Researcher: The target is a leucine-rich repeat domain-containing protein from Ruminococcus bicirculans: MNSIFIYKKINGEVIITGLQEGVAETAIEIPETIENMPVVEIGPKAFEFSTITDIKIGINIRKIEKEAFAHCRKLNSVTWNCKCNAIPDKCFYRCTELKKFDFTAIKRVGQYAFGESGLQEVYIPQNIEMIGDGAFNICSELHSVTWN

The starting minibinder is: MKRKLKISYKKEFESLSEDPEIALKQLKIIAMIYAAAFGGDEEVEELLEELNNLKVKSREEVQKLAEKLKKIVEELDKKQ

The two are predicted to dock like this:
């Protein structure tokens, strides 16, 4: 197996469930396909407690599950390339180095999605439909929230 | 221009930290979100200024401001 990911194959589609042990890479790109099947989902807690610094979400991802990047304490760069418009509950909970996030494509922000994160400024786009309880709770560096 | 959105704050008010500095930060965040979402509302903007200028950080003082903010956000939620 040459993939750095742990994943499941279901009905011709791939669900990422984690990283293999011993992966040295910290800048991670979730690919469009694995084994010629589209990568369509990031499972619950898939990267929980990972040491990743950068994540690029693959274009075919349509669902990201709760706590997918919870406790990624070194994560500082997220590229949200997919059409998924919801950040699930606790998705970036305790991502203490995550100083910014581009909400342009987002309609829903889950409960504690950025709780205890390192966000410094938040720009809320006009298309936001929901901000869940505690979405920015205890973001100790957060000093500005503006409406775009 | 306000859009039709849901902002949920109930659990955050129920779980304010016993540490007055952390609790104050929690309230500031709620206030900033509502000020941005409901731009031009004088009550929330005045309360955010009061939170920003609080010099004495007893938990009791923070709790008084928490109850004040809760009433304001409940009224603003009726406009959603």
């Amino acid at each position: 197996m040459n993939s750095i990911f742990i994943y499941k194959k279901i009905n011709g589609e791939v669900i990422i469930t984690g990283l293999q042990e011993g992966v040295a890479e910290t800048a991670i790109e979730i690919p469009e396909t694995i084994e010629n099947m589209p990568v369509v989902e990031i499972g619950p807690k898939a990267f929980e407690f990972s040491t990743i610094t950068d994540i690029k979400i693959g274009i075919n991802i349509r669902k990201i599950e709760k706590e997918a990047f919870a406790h990624c304490r070194k994560l500082n760069s997220v590229t949200w390339n997919c059409k998924c418009n919801a950040i699930p509950d606790k998705c970036f909970y305790r991502c203490t180095e995550l100083k910014k996030f581009d909400f342009t494509a987002i309609k829903r922000v889950g409960q504690y999605a950025f709780g205890e994160s390192g966000l410094q400024e938040v720009y809320i786009p006009q298309n936001i439909e929901m901000i869940g309880d505690g979405a920015f709770n205890i973001c100790s560096e957060l000093h500005s929230v503006t409406w775009n | 221009m306000k859009r039709k959105l849901k902002i949920s704050y109930k659990k955050e008010f129920e779980s304010l930290s016993e540490d007055p500095e952390i609790a104050l930060k929690q309230l500031k965040i709620i206030a900033m979100i509502y000020a941005a979402a409901f731009g031009g509302d004088e009550e929330v903007e005045e309360l955010l200024e009061e939170l920003n200028n609080l010099k004495v950080k007893s938990r009791e003082e923070v709790q008084k401001l928490a109850e004040k903010l809760k009433k304001i956000v409940e009224e603003l939620d009726k406009k959603q």

Modeller: All structures and binding outcomes here are computed predictions, and none comes from a laboratory measurement.

Researcher: Would you expect A36→V, in the binder's second helix, to loosen its hold on the target?

Modeller: Yes, the predicted hold loosens greatly. A36 rests against the target's strand residues V145, T146 and W147, and with valine the binder cannot be placed reliably. The branched side chain may be too bulky for that spot. The starting design remains our baseline.

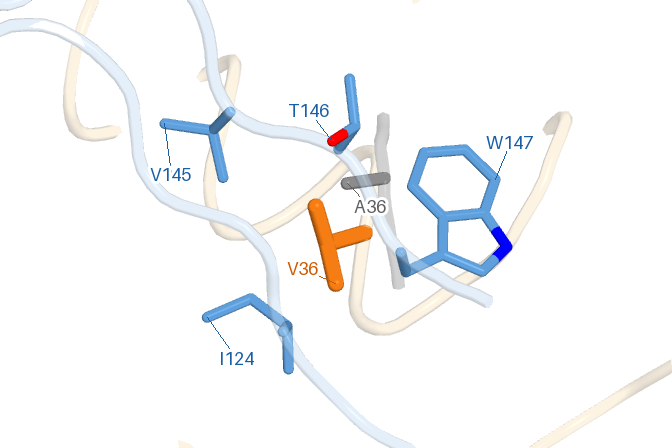
Binder A36→V beside target V145, T146 and W147, with the old side chain gray, the new one orange and target residues blue. Dashes in these pictures mark polar contacts in a single prediction; some don't hold up in repeat predictions, and the text doesn't count them.

Researcher: In what direction, if any, would Q26→M, in the same helix, move binding?

Modeller: Sharply downward, by prediction. Q26 hydrogen-bonds to target N137 and lies against target I138, while the variant has no dependable bound arrangement. Methionine offers similar reach without the amide, which suggests that the hydrogen bond matters.

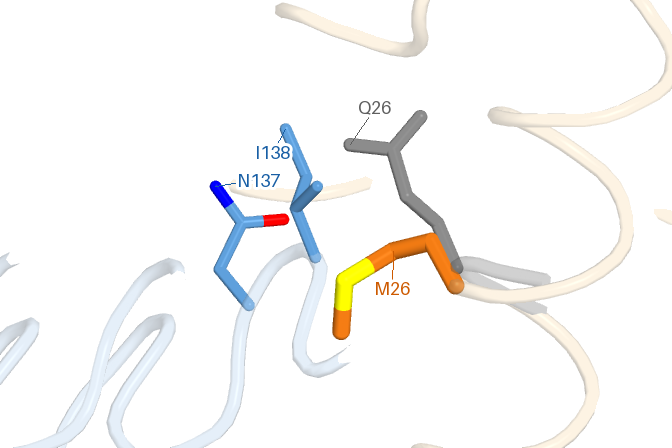
Binder Q26→M beside target N137 and I138.

Researcher: Could you help me understand how M32→L, also in that helix, affects recognition of the target?

Modeller: Predicted recognition suffers badly. M32 lies across target L142, H143 and V145, and with leucine the docking becomes uncertain. Both are hydrophobic, so the fit probably depends on methionine's slender, flexible shape.

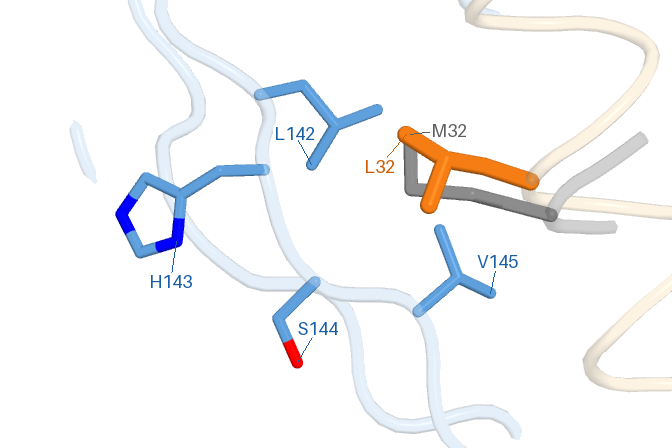
Binder M32→L beside target L142, H143, S144 and V145.

Researcher: Is binding preserved with A37→M, further along that helix?

Modeller: No, it is predicted to fall steeply. Methionine keeps alanine's contact with target W147 and also reaches target I124, but binder K10 and E12 lose their backbone hydrogen bonds to target D133. Accommodating the longer side chain may disturb the first helix's attachment.

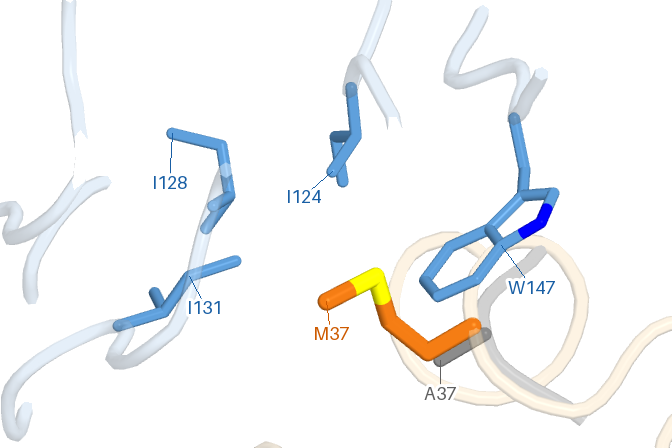
Binder A37→M beside target I124, I128, I131 and W147.

Researcher: Classify the effect of the second-helix substitution I22→L on affinity: enhancing, neutral or detrimental?

Modeller: Neutral, as modelled. I22 sits against target I138, which leucine only grazes. Binder I29 picks up a contact with that same residue, perhaps compensating. The baseline keeps I22.

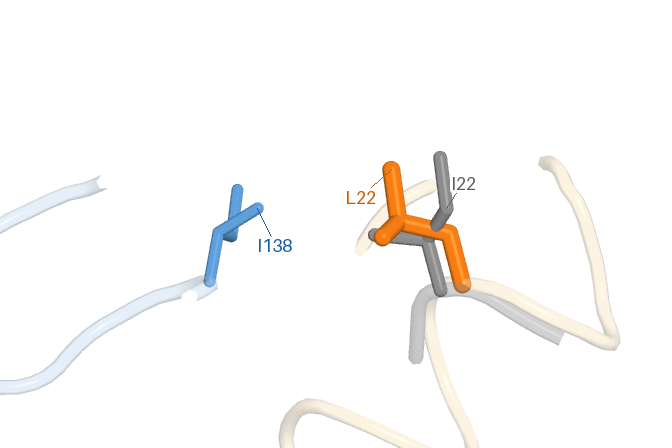
Binder I22→L beside target I138.

Researcher: Would you expect K4→E and L5→I, in the binder's opening loop, together with M32→F, to loosen its hold?

Modeller: Yes, the computed hold is far weaker, with no trustworthy placement. In the baseline, K4 brushes target E129, L5 meets target E129 and W147, and M32 covers the patch around target L142. Charge repulsion from binder E4 or crowding by the phenylalanine ring could contribute, but this step cannot separate the substitutions.

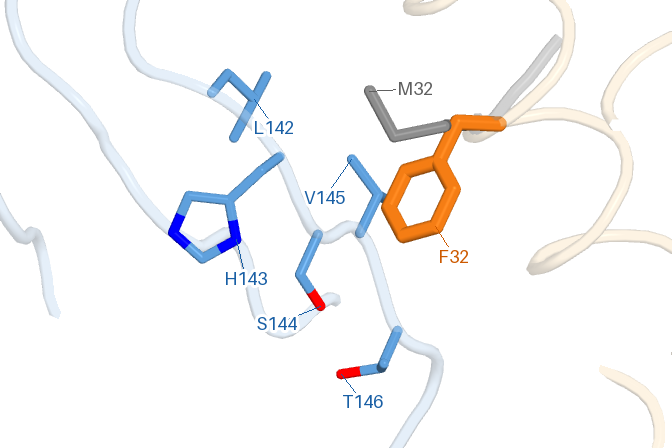
Binder M32→F near target L142 to T146, with the variant laid onto the baseline's pose.

Researcher: Which way, if any, would E12→Y in the first helix, paired with A36→G, move binding?

Modeller: Predicted binding stays about where it is. E12 makes a backbone hydrogen bond to target D133 but also puts a negative charge beside it. Tyrosine gives up both, keeps contact with target N137, lies along target G134 and F136, and hydrogen-bonds to the latter's backbone. Glycine surrenders most of A36's packing. Elsewhere, binder I7 and I33 engage target W147, and binder S15 hydrogen-bonds to target N137. Gains and losses may cancel, and neither substitution is kept.

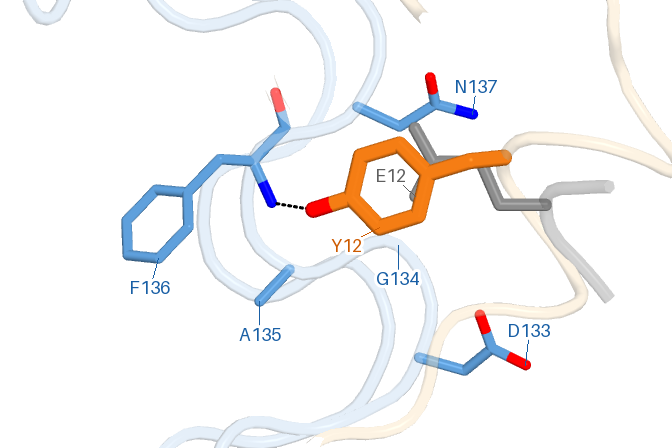
Binder E12→Y beside target D133, G134, F136 and N137.

Researcher: I wonder what A36→D does to recognition.

Modeller: It suffers severely in the prediction, and no convincing complex forms. Alanine's methyl group fits against target V145, T146 and W147, where aspartate would partly bury a charge. As with valine, extra size may also be a problem.

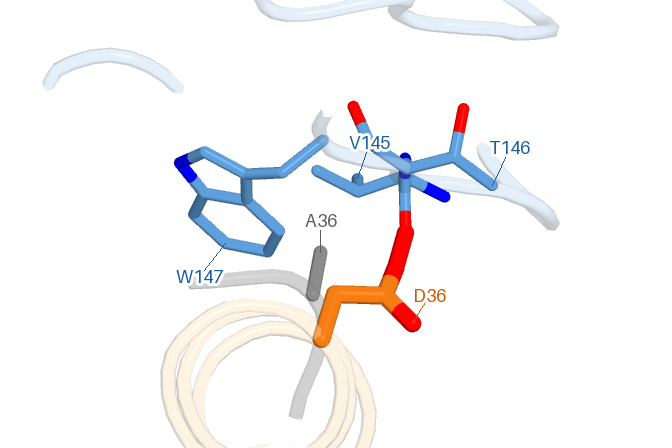
Binder A36→D beside target V145, T146 and W147.

Researcher: Is binding preserved when K11→R, in the first helix, accompanies M32→F?

Modeller: No, modelled binding is greatly reduced, and the binder's position is unresolved. K11 touches target D133 and bonds to it through the backbone, which arginine could in principle still do. A rigid ring replacing M32 against target L142, H143 and V145 is a plausible cause, though it is not isolated.

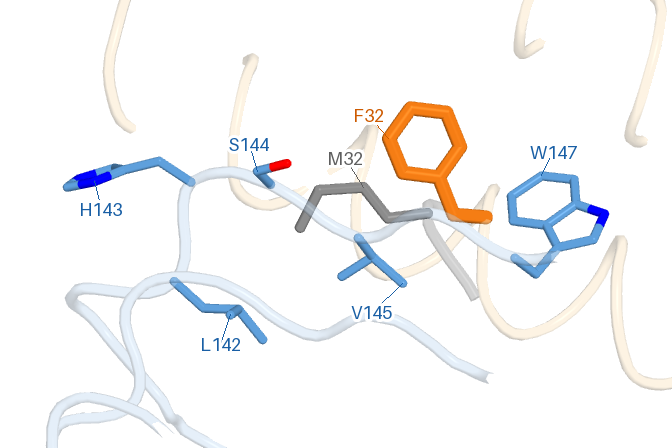
Binder M32→F beside target L142, H143, V145 and W147.

Researcher: How would you classify Y9→Q in the opening loop, with E12→S and A36→S: enhancing, neutral or detrimental?

Modeller: Strongly detrimental to predicted affinity. Beforehand, Y9 skims target D133, E12 contacts target D133 and N137, and A36 faces the strand around target V145. Afterwards there is no reliable interface to inspect, so the loss cannot be assigned to any one substitution.

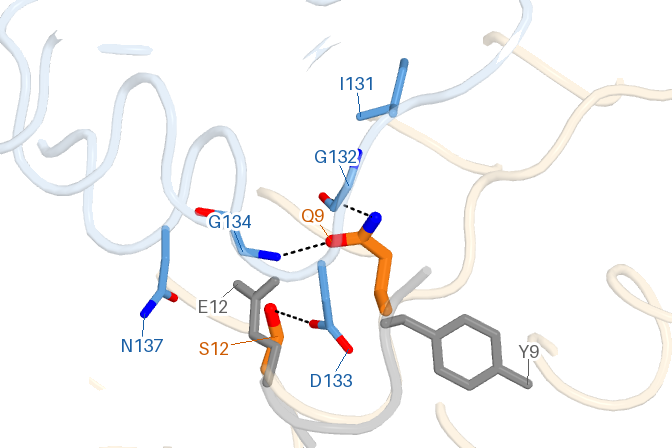
Binder E12→S and Y9→Q near target I131 to G134 and N137.

Researcher: Would M1→I, at the binder's tip, combined with M32→F, loosen the hold?

Modeller: Yes, it is expected to loosen greatly, leaving no clear binding mode. M1 only grazes target W147, whereas M32 is well seated on target L142, H143 and V145. Every variant carrying F32 fares badly, which casts suspicion on the ring, although it always comes with other substitutions.

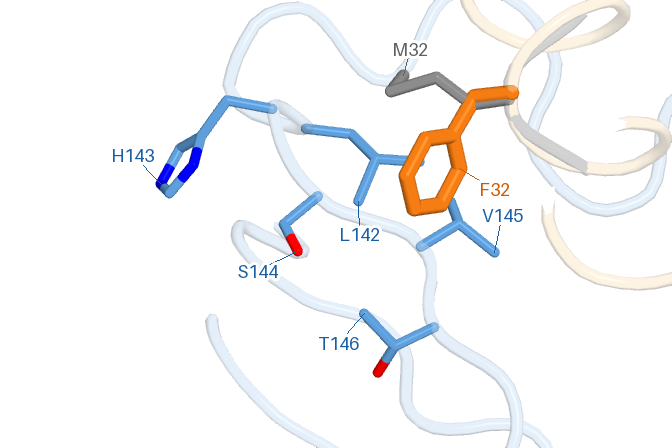
Binder M32→F near target L142 to T146, with the variant superimposed on the baseline's pose.

Researcher: In what direction, if any, would K25→N, in the second helix, move binding?

Modeller: Upward, the prediction says. K25 lies against target S140 and hydrogen-bonds to its backbone, while asparagine only skirts target I138, C139 and S140. Binder R3 also stops packing against target Q126. These lost contacts don't explain the gain. N25 enters the baseline.

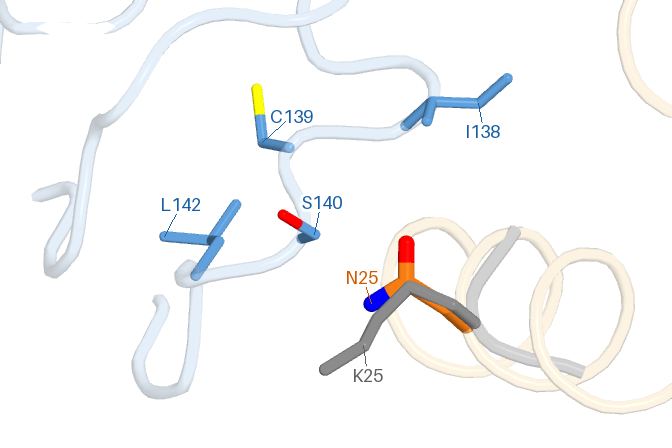
Binder K25→N beside target I138, C139, S140 and L142.

Researcher: Help me understand how K2→S and S8→Y, both in the opening loop, affect recognition.

Modeller: Modelled recognition improves, and both are carried forward. Binder position 2 has no lasting target contact either way. Y8 keeps serine's backbone pairing with target I131 and its contacts with target G132 and D133, and adds target M130, although binder I33 loses touch with target F136. Aromatic rings pack well against methionine, making Y8 the likelier contributor, but it is not tried alone.

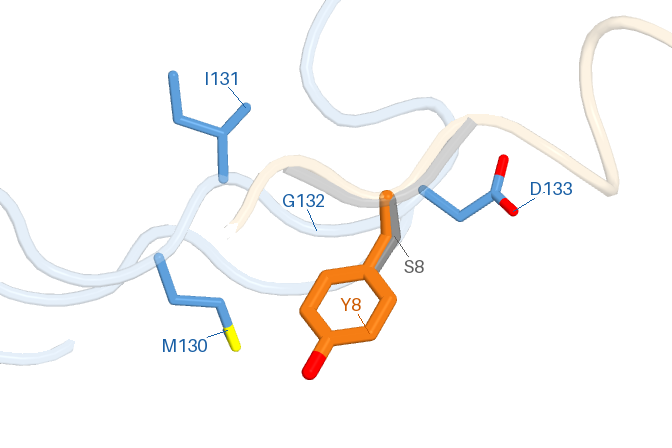
Binder S8→Y beside target M130, I131, G132 and D133.

Researcher: Is binding preserved in the E12→V variant?

Modeller: Preserved and improved, as predicted, so V12 joins the baseline. Valine retains the backbone hydrogen bond to target D133 and the contact with target N137. It drops the hydrogen bond and packing that E12 makes with target G134 in this background, while binder I7 gains contact with target I131. Removing the negative charge beside D133 probably helps. Tyrosine and serine remove it too, but their accompanying substitutions could mask any benefit.

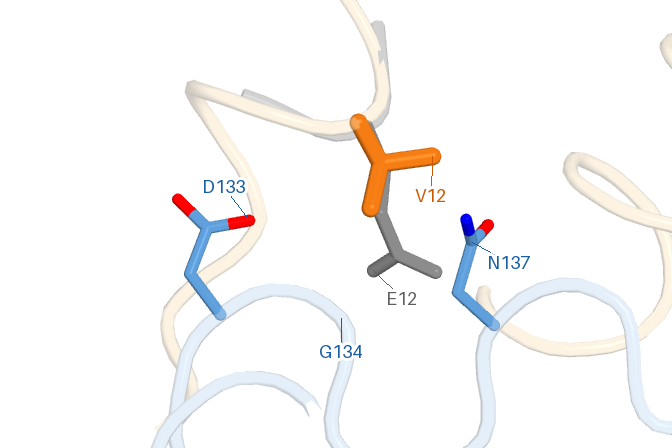
Binder E12→V beside target D133, G134 and N137.

Researcher: Classify Y9→A for affinity: enhancing, neutral or detrimental?

Modeller: Heavily detrimental to computed affinity. Y9 only brushes target D133, yet with alanine, which makes no consistent contact, the binder shifts. Binder K6 loses its backbone pairing with target E129, and binder L5 leaves target I128 and E129. Binder K4 and Y8 now meet target W147, and K4 bonds to the backbone of target Q126. The tyrosine may be holding the binder's own loop in shape, and it stays.

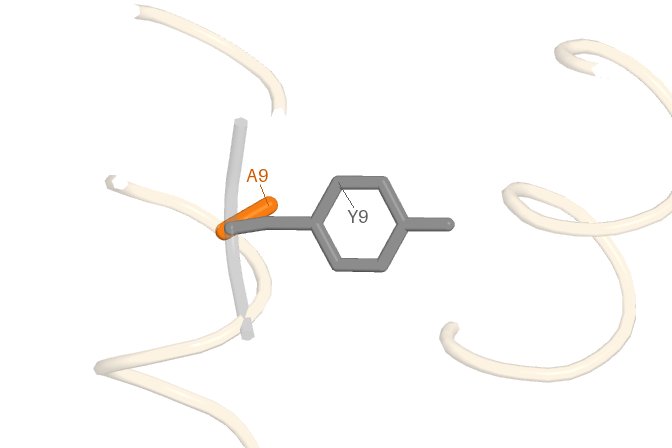
Binder Y9→A, with the baseline binder laid onto the variant's pose.

Researcher: Would you expect L5→V, A37→V and V56→P together to loosen the hold?

Modeller: No, the predicted hold tightens, and all three are kept. L5 touches target I128, E129, M130 and W147, whereas the shorter V5 settles against target I128 and I131, a good hydrophobic match. V37 keeps alanine's contact with target W147, and binder M32 adds target S144. Binder position 56, in a loop, has no persistent target contact before or after. Valine may fit at position 37 where the longer methionine does not, but this step credits no single substitution.

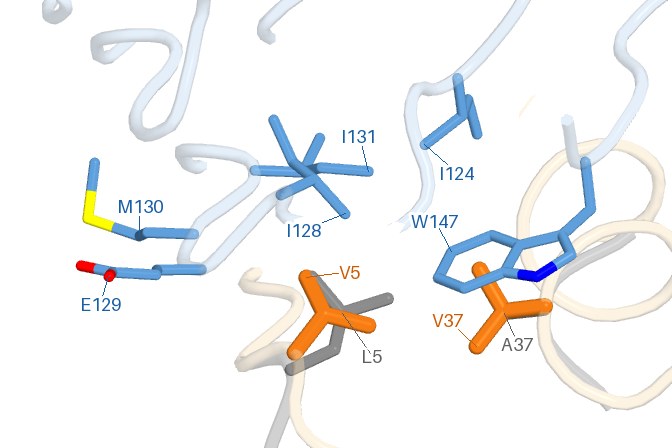
Binder L5→V and A37→V near target I128, E129, M130, I131 and W147.

Researcher: Which design comes out best overall?

Modeller: The one carrying K2→S, L5→V, S8→Y, E12→V, K25→N, A37→V and V56→P. It is predicted to bind far better than the start, with a confidently modelled interface.

Its sequence is: MSRKVKIYYKKVFESLSEDPEIALNQLKIIAMIYAAVFGGDEEVEELLEELNNLKPKSREEVQKLAEKLKKIVEELDKKQ

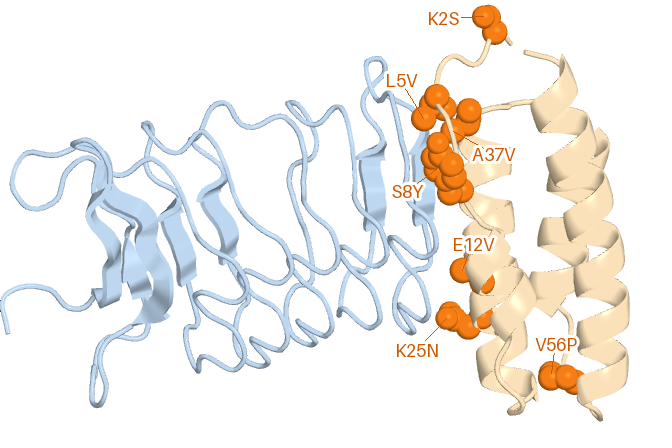
The whole final complex, with the target pale blue, the binder pale orange and side chains that differ from the start as orange spheres.

Researcher: What does this target want from a binder?

Modeller: The predictions favor a loop that pairs its backbone with target E129 and I131 through binder positions 6 and 8, followed by backbone hydrogen bonds from positions 10 to 12 to target D133. In the binder, they favor uncharged valine over glutamate at 12 and keeping tyrosine at 9. An aromatic ring at 8 and compact valines at 5 and 37 also belong to favored combinations.

Along the binder's second helix, they favor glutamine at 26 for target N137, asparagine over lysine at 25, flexible methionine at 32 and a very small residue at 36. Hydrophobic side chains at 22, 29 and 33 complete the surface against target I131, F136, I138 and L142. They argue against methionine at binder positions 26 or 37, leucine and probably phenylalanine at 32, and added bulk or negative charge at 36.